# Binding a helical face of a Hymenobacter DUF1318 protein

A tyrosine stands among arginines and lysines on one helical face of the target, a DUF1318 domain-containing protein from Hymenobacter. An 80-residue minibinder lays two helices across this face. All structures here are computed, and every verdict on binding comes from a prediction rather than a measurement.

Target sequence: MKLFITASLLVVLIGTSCQHDSATAQPGGGTYATAASLTIEAADFVDESAREAARLAYAEEVLRRKSTRQLPSHLRRRRYQALKVLHKYRTTGQVVVPAAAPGLLDPEGRPAALGYLMQQTGRPDLPAQLDRQYHAPLSAIDDAALRHWVRMSGLTMEECAMIQGAR

Starting binder sequence: NLTEEEKEELREFIIERIEDTIELMILVAKDIVKNIKKIKNDKTSKSEKQEAISDIKRQLNILMEDTEELIQLIKMLKAL

Predicted starting complex, target first:
Amino acid sequence: MKLFITASLLVVLIGTSCQHDSATAQPGGGTYATAASLTIEAADFVDESAREAARLAYAEEVLRRKSTRQLPSHLRRRRYQALKVLHKYRTTGQVVVPAAAPGLLDPEGRPAALGYLMQQTGRPDLPAQLDRQYHAPLSAIDDAALRHWVRMSGLTMEECAMIQGAR
Amino acid sequence: NLTEEEKEELREFIIERIEDTIELMILVAKDIVKNIKKIKNDKTSKSEKQEAISDIKRQLNILMEDTEELIQLIKMLKAL
């Protein structure tokens, strides 16, 4: 877990370093600009995917550190299971960055983190239902099915919004 | 000042909480076993072994907290 976060930080630092490269133009500026362009494109692609995975790794760590003594035991169990699903998503799944509100699925039907949680915990239909019905951030949605799923997840709406990441 | 009916309702509630706590402990224990197997597997990378060790530490802390709660629930049940 710490190594994954460290690798993500290295990618961010490399992206920041690209500004220094533009200050050191070489003879044959076309070749240098082309190499810098390819480096920037590769860094942008890796940065987007790595930033989202790193964000989810951080969210998972925050959620695992929170005390759950005040939750009923069945919700503590469901929370434990949900965090295992989140871990699987961010390490073995195709991580999707939410682009729309709420953005539980991308246009190709691939789930973002919270959409994946819903699919794996008994509501495979809910992400598409919410994306069709609402065009607002998750925290602004007043929906009975969403409230029920959140209440039974062992997570708060705020924690679900942190996992979702948009907005 | 609780009636016998109210005491029985509380007993049932406490027993339900005990059962839920034990179910979580079983789930966590199964995951600890999986992580131990991962650590013992020659094909597991060093970084994966370190992650598994970190997970076991967190899981053991969960078991400690569940044990403390189980003890408190049993004390409450005996008081009724």

The tyrosine is the target's Y80. At the start, binder V28 and I62 pack against it, while binder D31 and Q59 hydrogen-bond to it. Acidic binder residues pair with the target's R69, R76, R77 and K84. Each mutant is compared with its parent, the best design up to that point, and all substitutions are in the binder.

## The central helix and the neighbouring loop

Is the D20Y, V28W mutant predicted to bind the target worse? Yes, far worse. In the parent, helix 1 residue D20 rests against target S73 and H74 and forms a salt bridge with R77, while V28 lies against target Y80. The mutant cannot be placed on the target with confidence, so its contacts are unknown. Two bulky rings may crowd a close fit, and one charge pair is removed, but the substitutions cannot be judged separately. The parent stays.

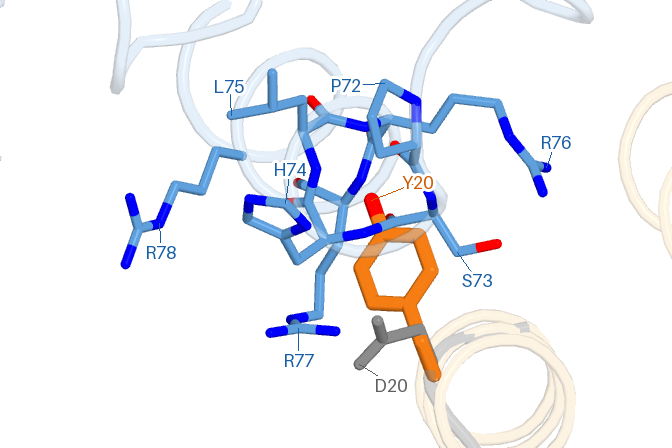
D20Y near target S73, H74 and R77, with the mutant laid onto the parent's pose, the old side chain gray, the new one orange and target residues blue. Each close-up shows one of several predicted models, with close polar atoms joined by dashes; only those that persist from model to model count as bonds in the text.

Does E68D reduce the binder's predicted affinity? No, affinity seems steady. E68, on helix 2, forms a salt bridge with R69 in a target loop, whereas the shorter aspartate makes no lasting contact. That bridge apparently contributes little, and the substitution is not kept.

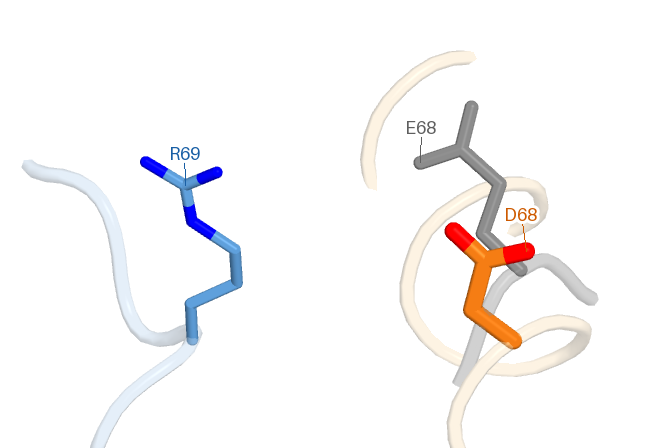
E68D beside target R69.

Would you expect R17E with Q72E to destabilise the complex? No, the model suggests it is greatly stabilised. On helix 1, R17 puts a positive charge near target R76. Glutamate removes that repulsion, packs on target S73, and hydrogen-bonds to the S73 backbone and to H74. Position 72, on helix 2, has no steady contact before or after. The charge reversal is the likelier cause, although it is not tested alone. This mutant becomes the parent.

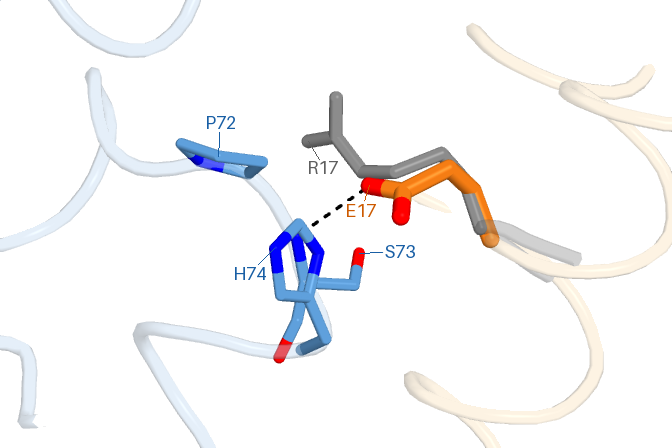
R17E beside target P72, S73 and H74, with the old binder laid onto the new pose.

## Aromatic and aliphatic side chains along the two helices

Is the F13W mutant predicted to bind more strongly? No, it appears comparable. Neither ring at this helix 1 position touches the target consistently, so the extra surface seems to go unused. Binder E17 gains another hydrogen bond to target S73 without evident benefit, and the parent is retained.

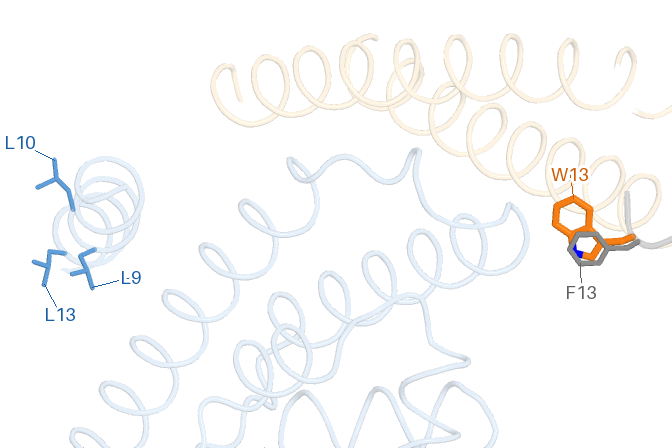
F13W with target L9, L10 and L13.

Following R58L and Q59I, how does the binder compare with its parent? It is predicted to bind far worse. On helix 2, R58 lies against target R64 despite their like charges, and Q59 only grazes target Y80. Leucine packs on target R65 instead, and isoleucine still only grazes Y80. The pose shifts, and binder E17 trades its hydrogen bond with H74 for one with S73. These contacts do not clearly explain so large a loss, and neither substitution is kept.

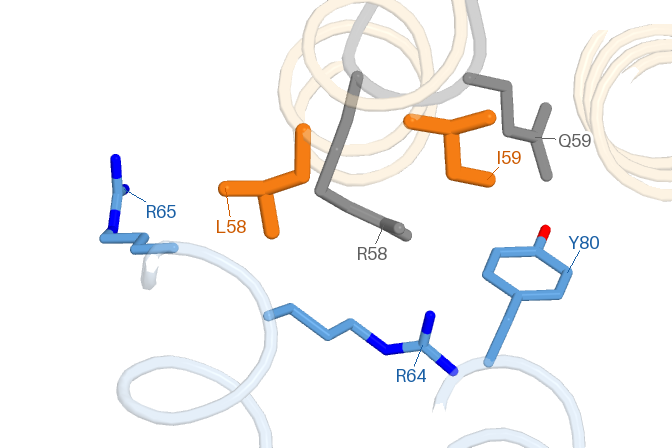
R58L and Q59I with target R64, R65 and Y80.

In which direction does R58W shift predicted affinity? Upward, and by a large margin. Tryptophan keeps the contact with target R64, without the repulsion, and also packs on Y80, L83 and K84. A broad ring suits both hydrophobic neighbours and the long stems of basic side chains. As the pose shifts, binder L27 comes to rest on Y80. Binder E17 and D20 gain hydrogen bonds to S73 and give up their H74 contacts.

Leucine also removes the charge, yet its mutant fares badly. The ring therefore probably matters, though Q59I clouds that comparison. R58W is carried forward.

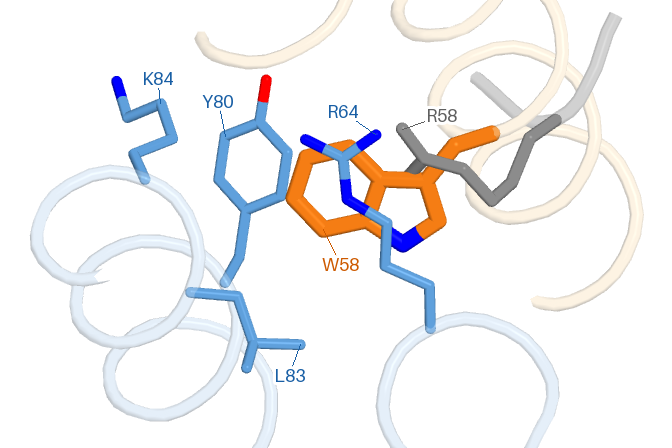
R58W among target R64, Y80, L83 and K84.

## Around the central tyrosine

Is the D31E, E69D mutant expected to bind worse? Yes, worse. On helix 1, glutamate at 31 keeps the aspartate's hydrogen bond and packing with target Y80 and its salt bridge with K84, and adds packing on K84. On helix 2, E69 only brushes target R69 and R76, while aspartate forms salt bridges with both. Binder D20 loses its hydrogen bond to S73, but otherwise the contacts offer little explanation. More salt bridges do not guarantee a better prediction, and the parent stays.

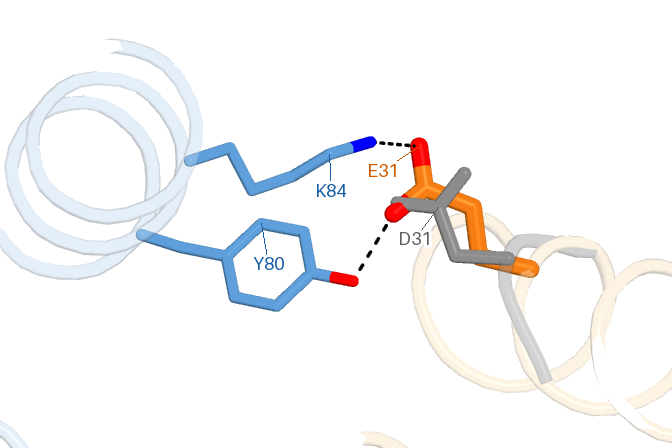
D31E beside target Y80 and K84.

Does L27A with E68Q reduce predicted affinity? Yes, affinity seems to decrease. L27, on helix 1, packs against target Y80, and alanine makes no lasting contact. Glutamine at 68 replaces the salt bridge to target R69 with a hydrogen bond and packing. The pose moves, bringing binder E51 against target H87. Since E68D loses the same bridge at little cost, the missing leucine is the more plausible cause. The mutant is set aside.

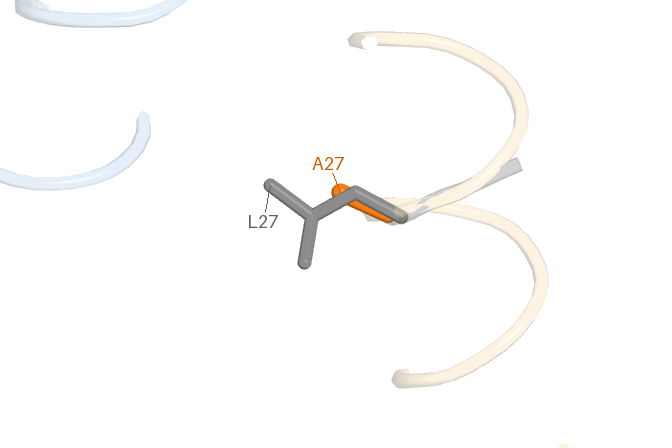
L27A, with the old binder laid onto the new pose and no target residue close enough to be drawn.

## Along helix 2

Would you expect E51R with E65D to destabilise the complex? Yes, it is likely destabilised. E51 scarcely reaches target H87, whereas arginine packs on it and forms a hydrogen bond. E65 hydrogen-bonds to target S67 and the T68 backbone and packs on S67 and R69, and the shorter aspartate loses all of this. Lost reach to the loop may explain the result, as may adding a positive charge near target R90. Neither substitution is kept.

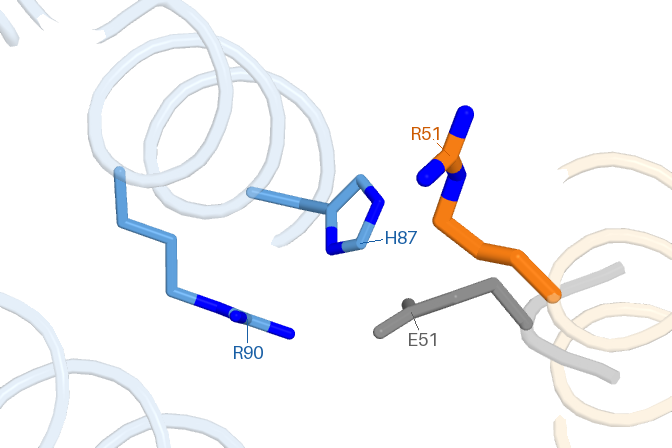
E51R with target H87 and R90.

Is the S54K, E69I mutant predicted to bind more strongly? Yes, it appears to bind more strongly. Position 54 only skims target R64, as either serine or lysine. Isoleucine at 69 packs on target R69 and R76, which glutamate hardly touches. Hydrophobic contact with the arginine stems may suit this spot better than the aspartate's salt bridges do, although neither is tested alone. The pose shifts, placing binder D55 near the like charge of target E60. Both substitutions pass into the new parent.

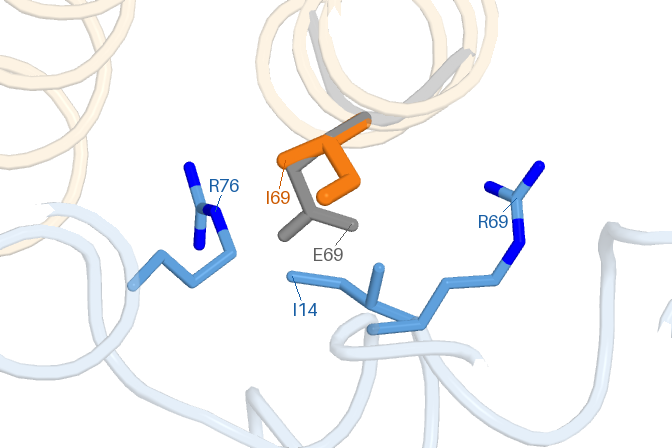
E69I with target I14, R69 and R76, with the old binder laid onto the new pose.

Following D55L and E68Y, how does the binder compare with its parent? It is predicted to bind comparably. Leucine at 55 gives up both a salt bridge with target R64 and the repulsion from E60, and packs on H87 instead. Tyrosine at 68 has only a glancing contact with target R69, on which glutamate packs. Gains and losses may cancel, and the parent stands.

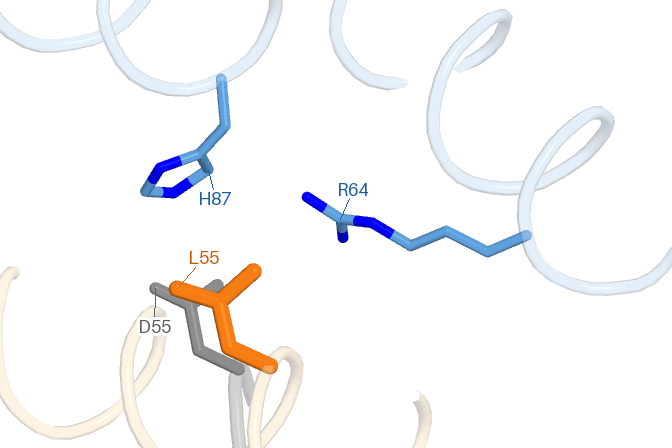
D55L with target R64 and H87.

## Helix 1 and the target's N-terminal region

In which direction do L24I and L73F shift predicted affinity? Neither, as it is likely about unchanged. L24 packs on target R76 and R77, and isoleucine keeps both contacts while adding S73. Binder D20 also gains packing on S73. Position 73, on helix 2, has no steady contact either way. Either branched side chain seems to serve at 24, and the parent is kept.

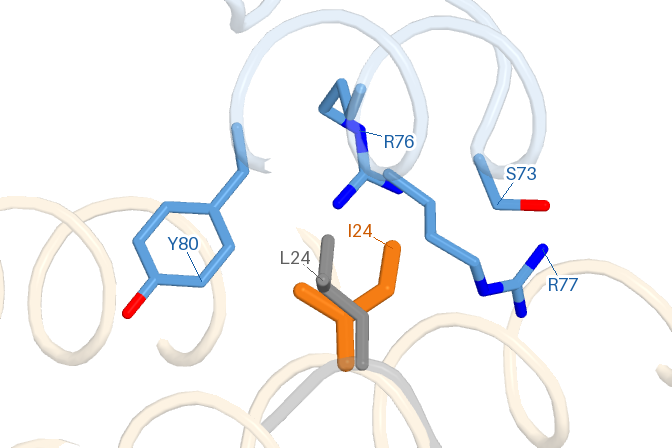
L24I among target S73, R76, R77 and Y80.

Is the F13L mutant predicted to bind worse? No, about equally. In the current parent, F13 packs on target A7 and L10. Leucine loses these contacts, while the pose shifts and binder E17 gains packing on target S73. The N-terminal contact seems dispensable, but the substitution brings no clear gain and is dropped.

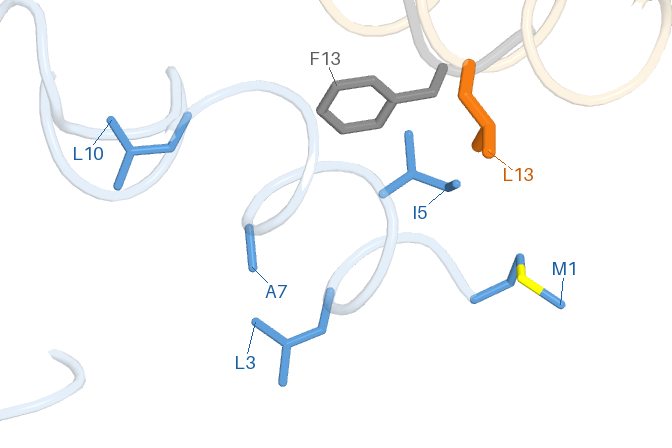
F13L with target L3, A7 and L10.

Does E9A reduce predicted affinity? No, affinity seems steady. Early in helix 1, E9 barely reaches target K2 and L3, and alanine has no lasting contact. There is apparently little to lose here, and the parent remains.

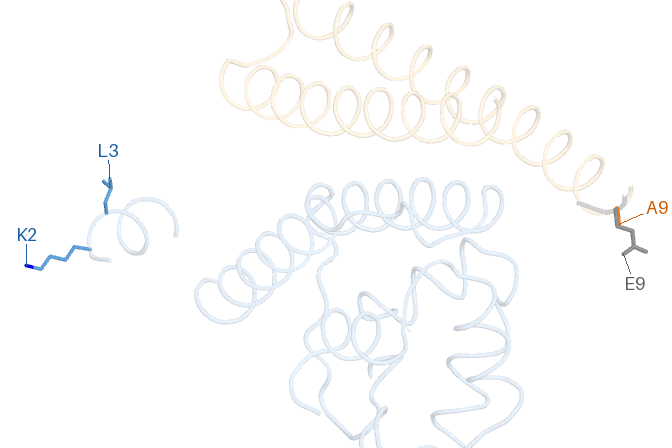
E9A near target K2 and L3.

## The patch beside the tyrosine

Would you expect E51D with W58Y to destabilise the complex? No, its stability likely stays about the same. In this parent, E51 forms a salt bridge with target R90, while aspartate hydrogen-bonds to H87 instead. Tyrosine at 58 keeps the packing on target R64 and Y80 but loses L83 and K84. This suggests that a ring against R64 and Y80 supplies much of what the position needs. The mutant is not adopted.

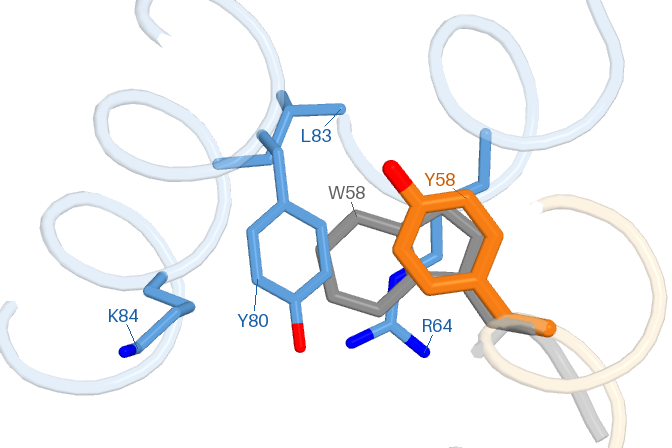
W58Y with target R64, Y80, L83 and K84.

## The whole interface

The best design carries R17E, S54K, R58W, E69I and Q72E. It is predicted to bind far better than the starting binder, and its interface is modelled with confidence.

Final binder sequence: NLTEEEKEELREFIIEEIEDTIELMILVAKDIVKNIKKIKNDKTSKSEKQEAIKDIKWQLNILMEDTEILIELIKMLKAL

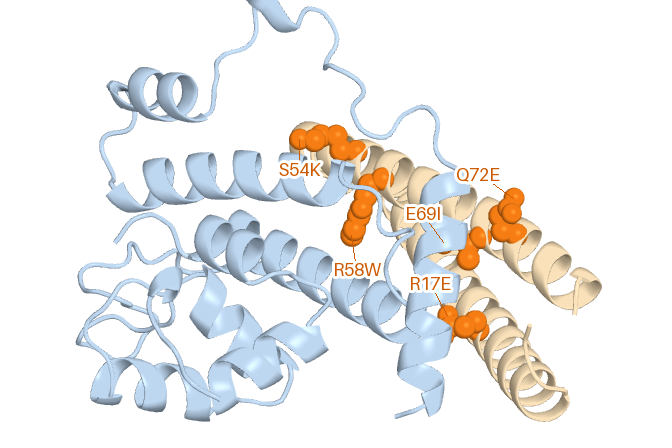
The final complex, with the target pale blue, the binder pale orange and the side chains that differ from the start shown as orange spheres.

The predictions favor surrounding target Y80 with hydrophobic side chains at binder positions 27, 28 and 62, and hydrogen-bonding partners at 31 and 59. The clearest single gain is an aromatic ring at 58, spanning target R64 and Y80. Branched hydrophobic residues at 24 and 69 appear to suit the stems of target R69, R76 and R77.

Around this core, the favored designs have acidic binder residues: E17 and D20 at target S73, D31 at K84, D66 at R76, and E65 reaching the S67 loop. Binder positions 9, 13 and 68 seem tolerant of change.

The predictions argue against positive charge at 17 or 58, where it faces target arginines. On the less certain evidence of paired substitutions, they also disfavor bulky rings at 20 and 28 together, leucine at 58 with isoleucine at 59, shorter side chains at 27 or 65, arginine at 51, and glutamate at 31 with aspartate at 69.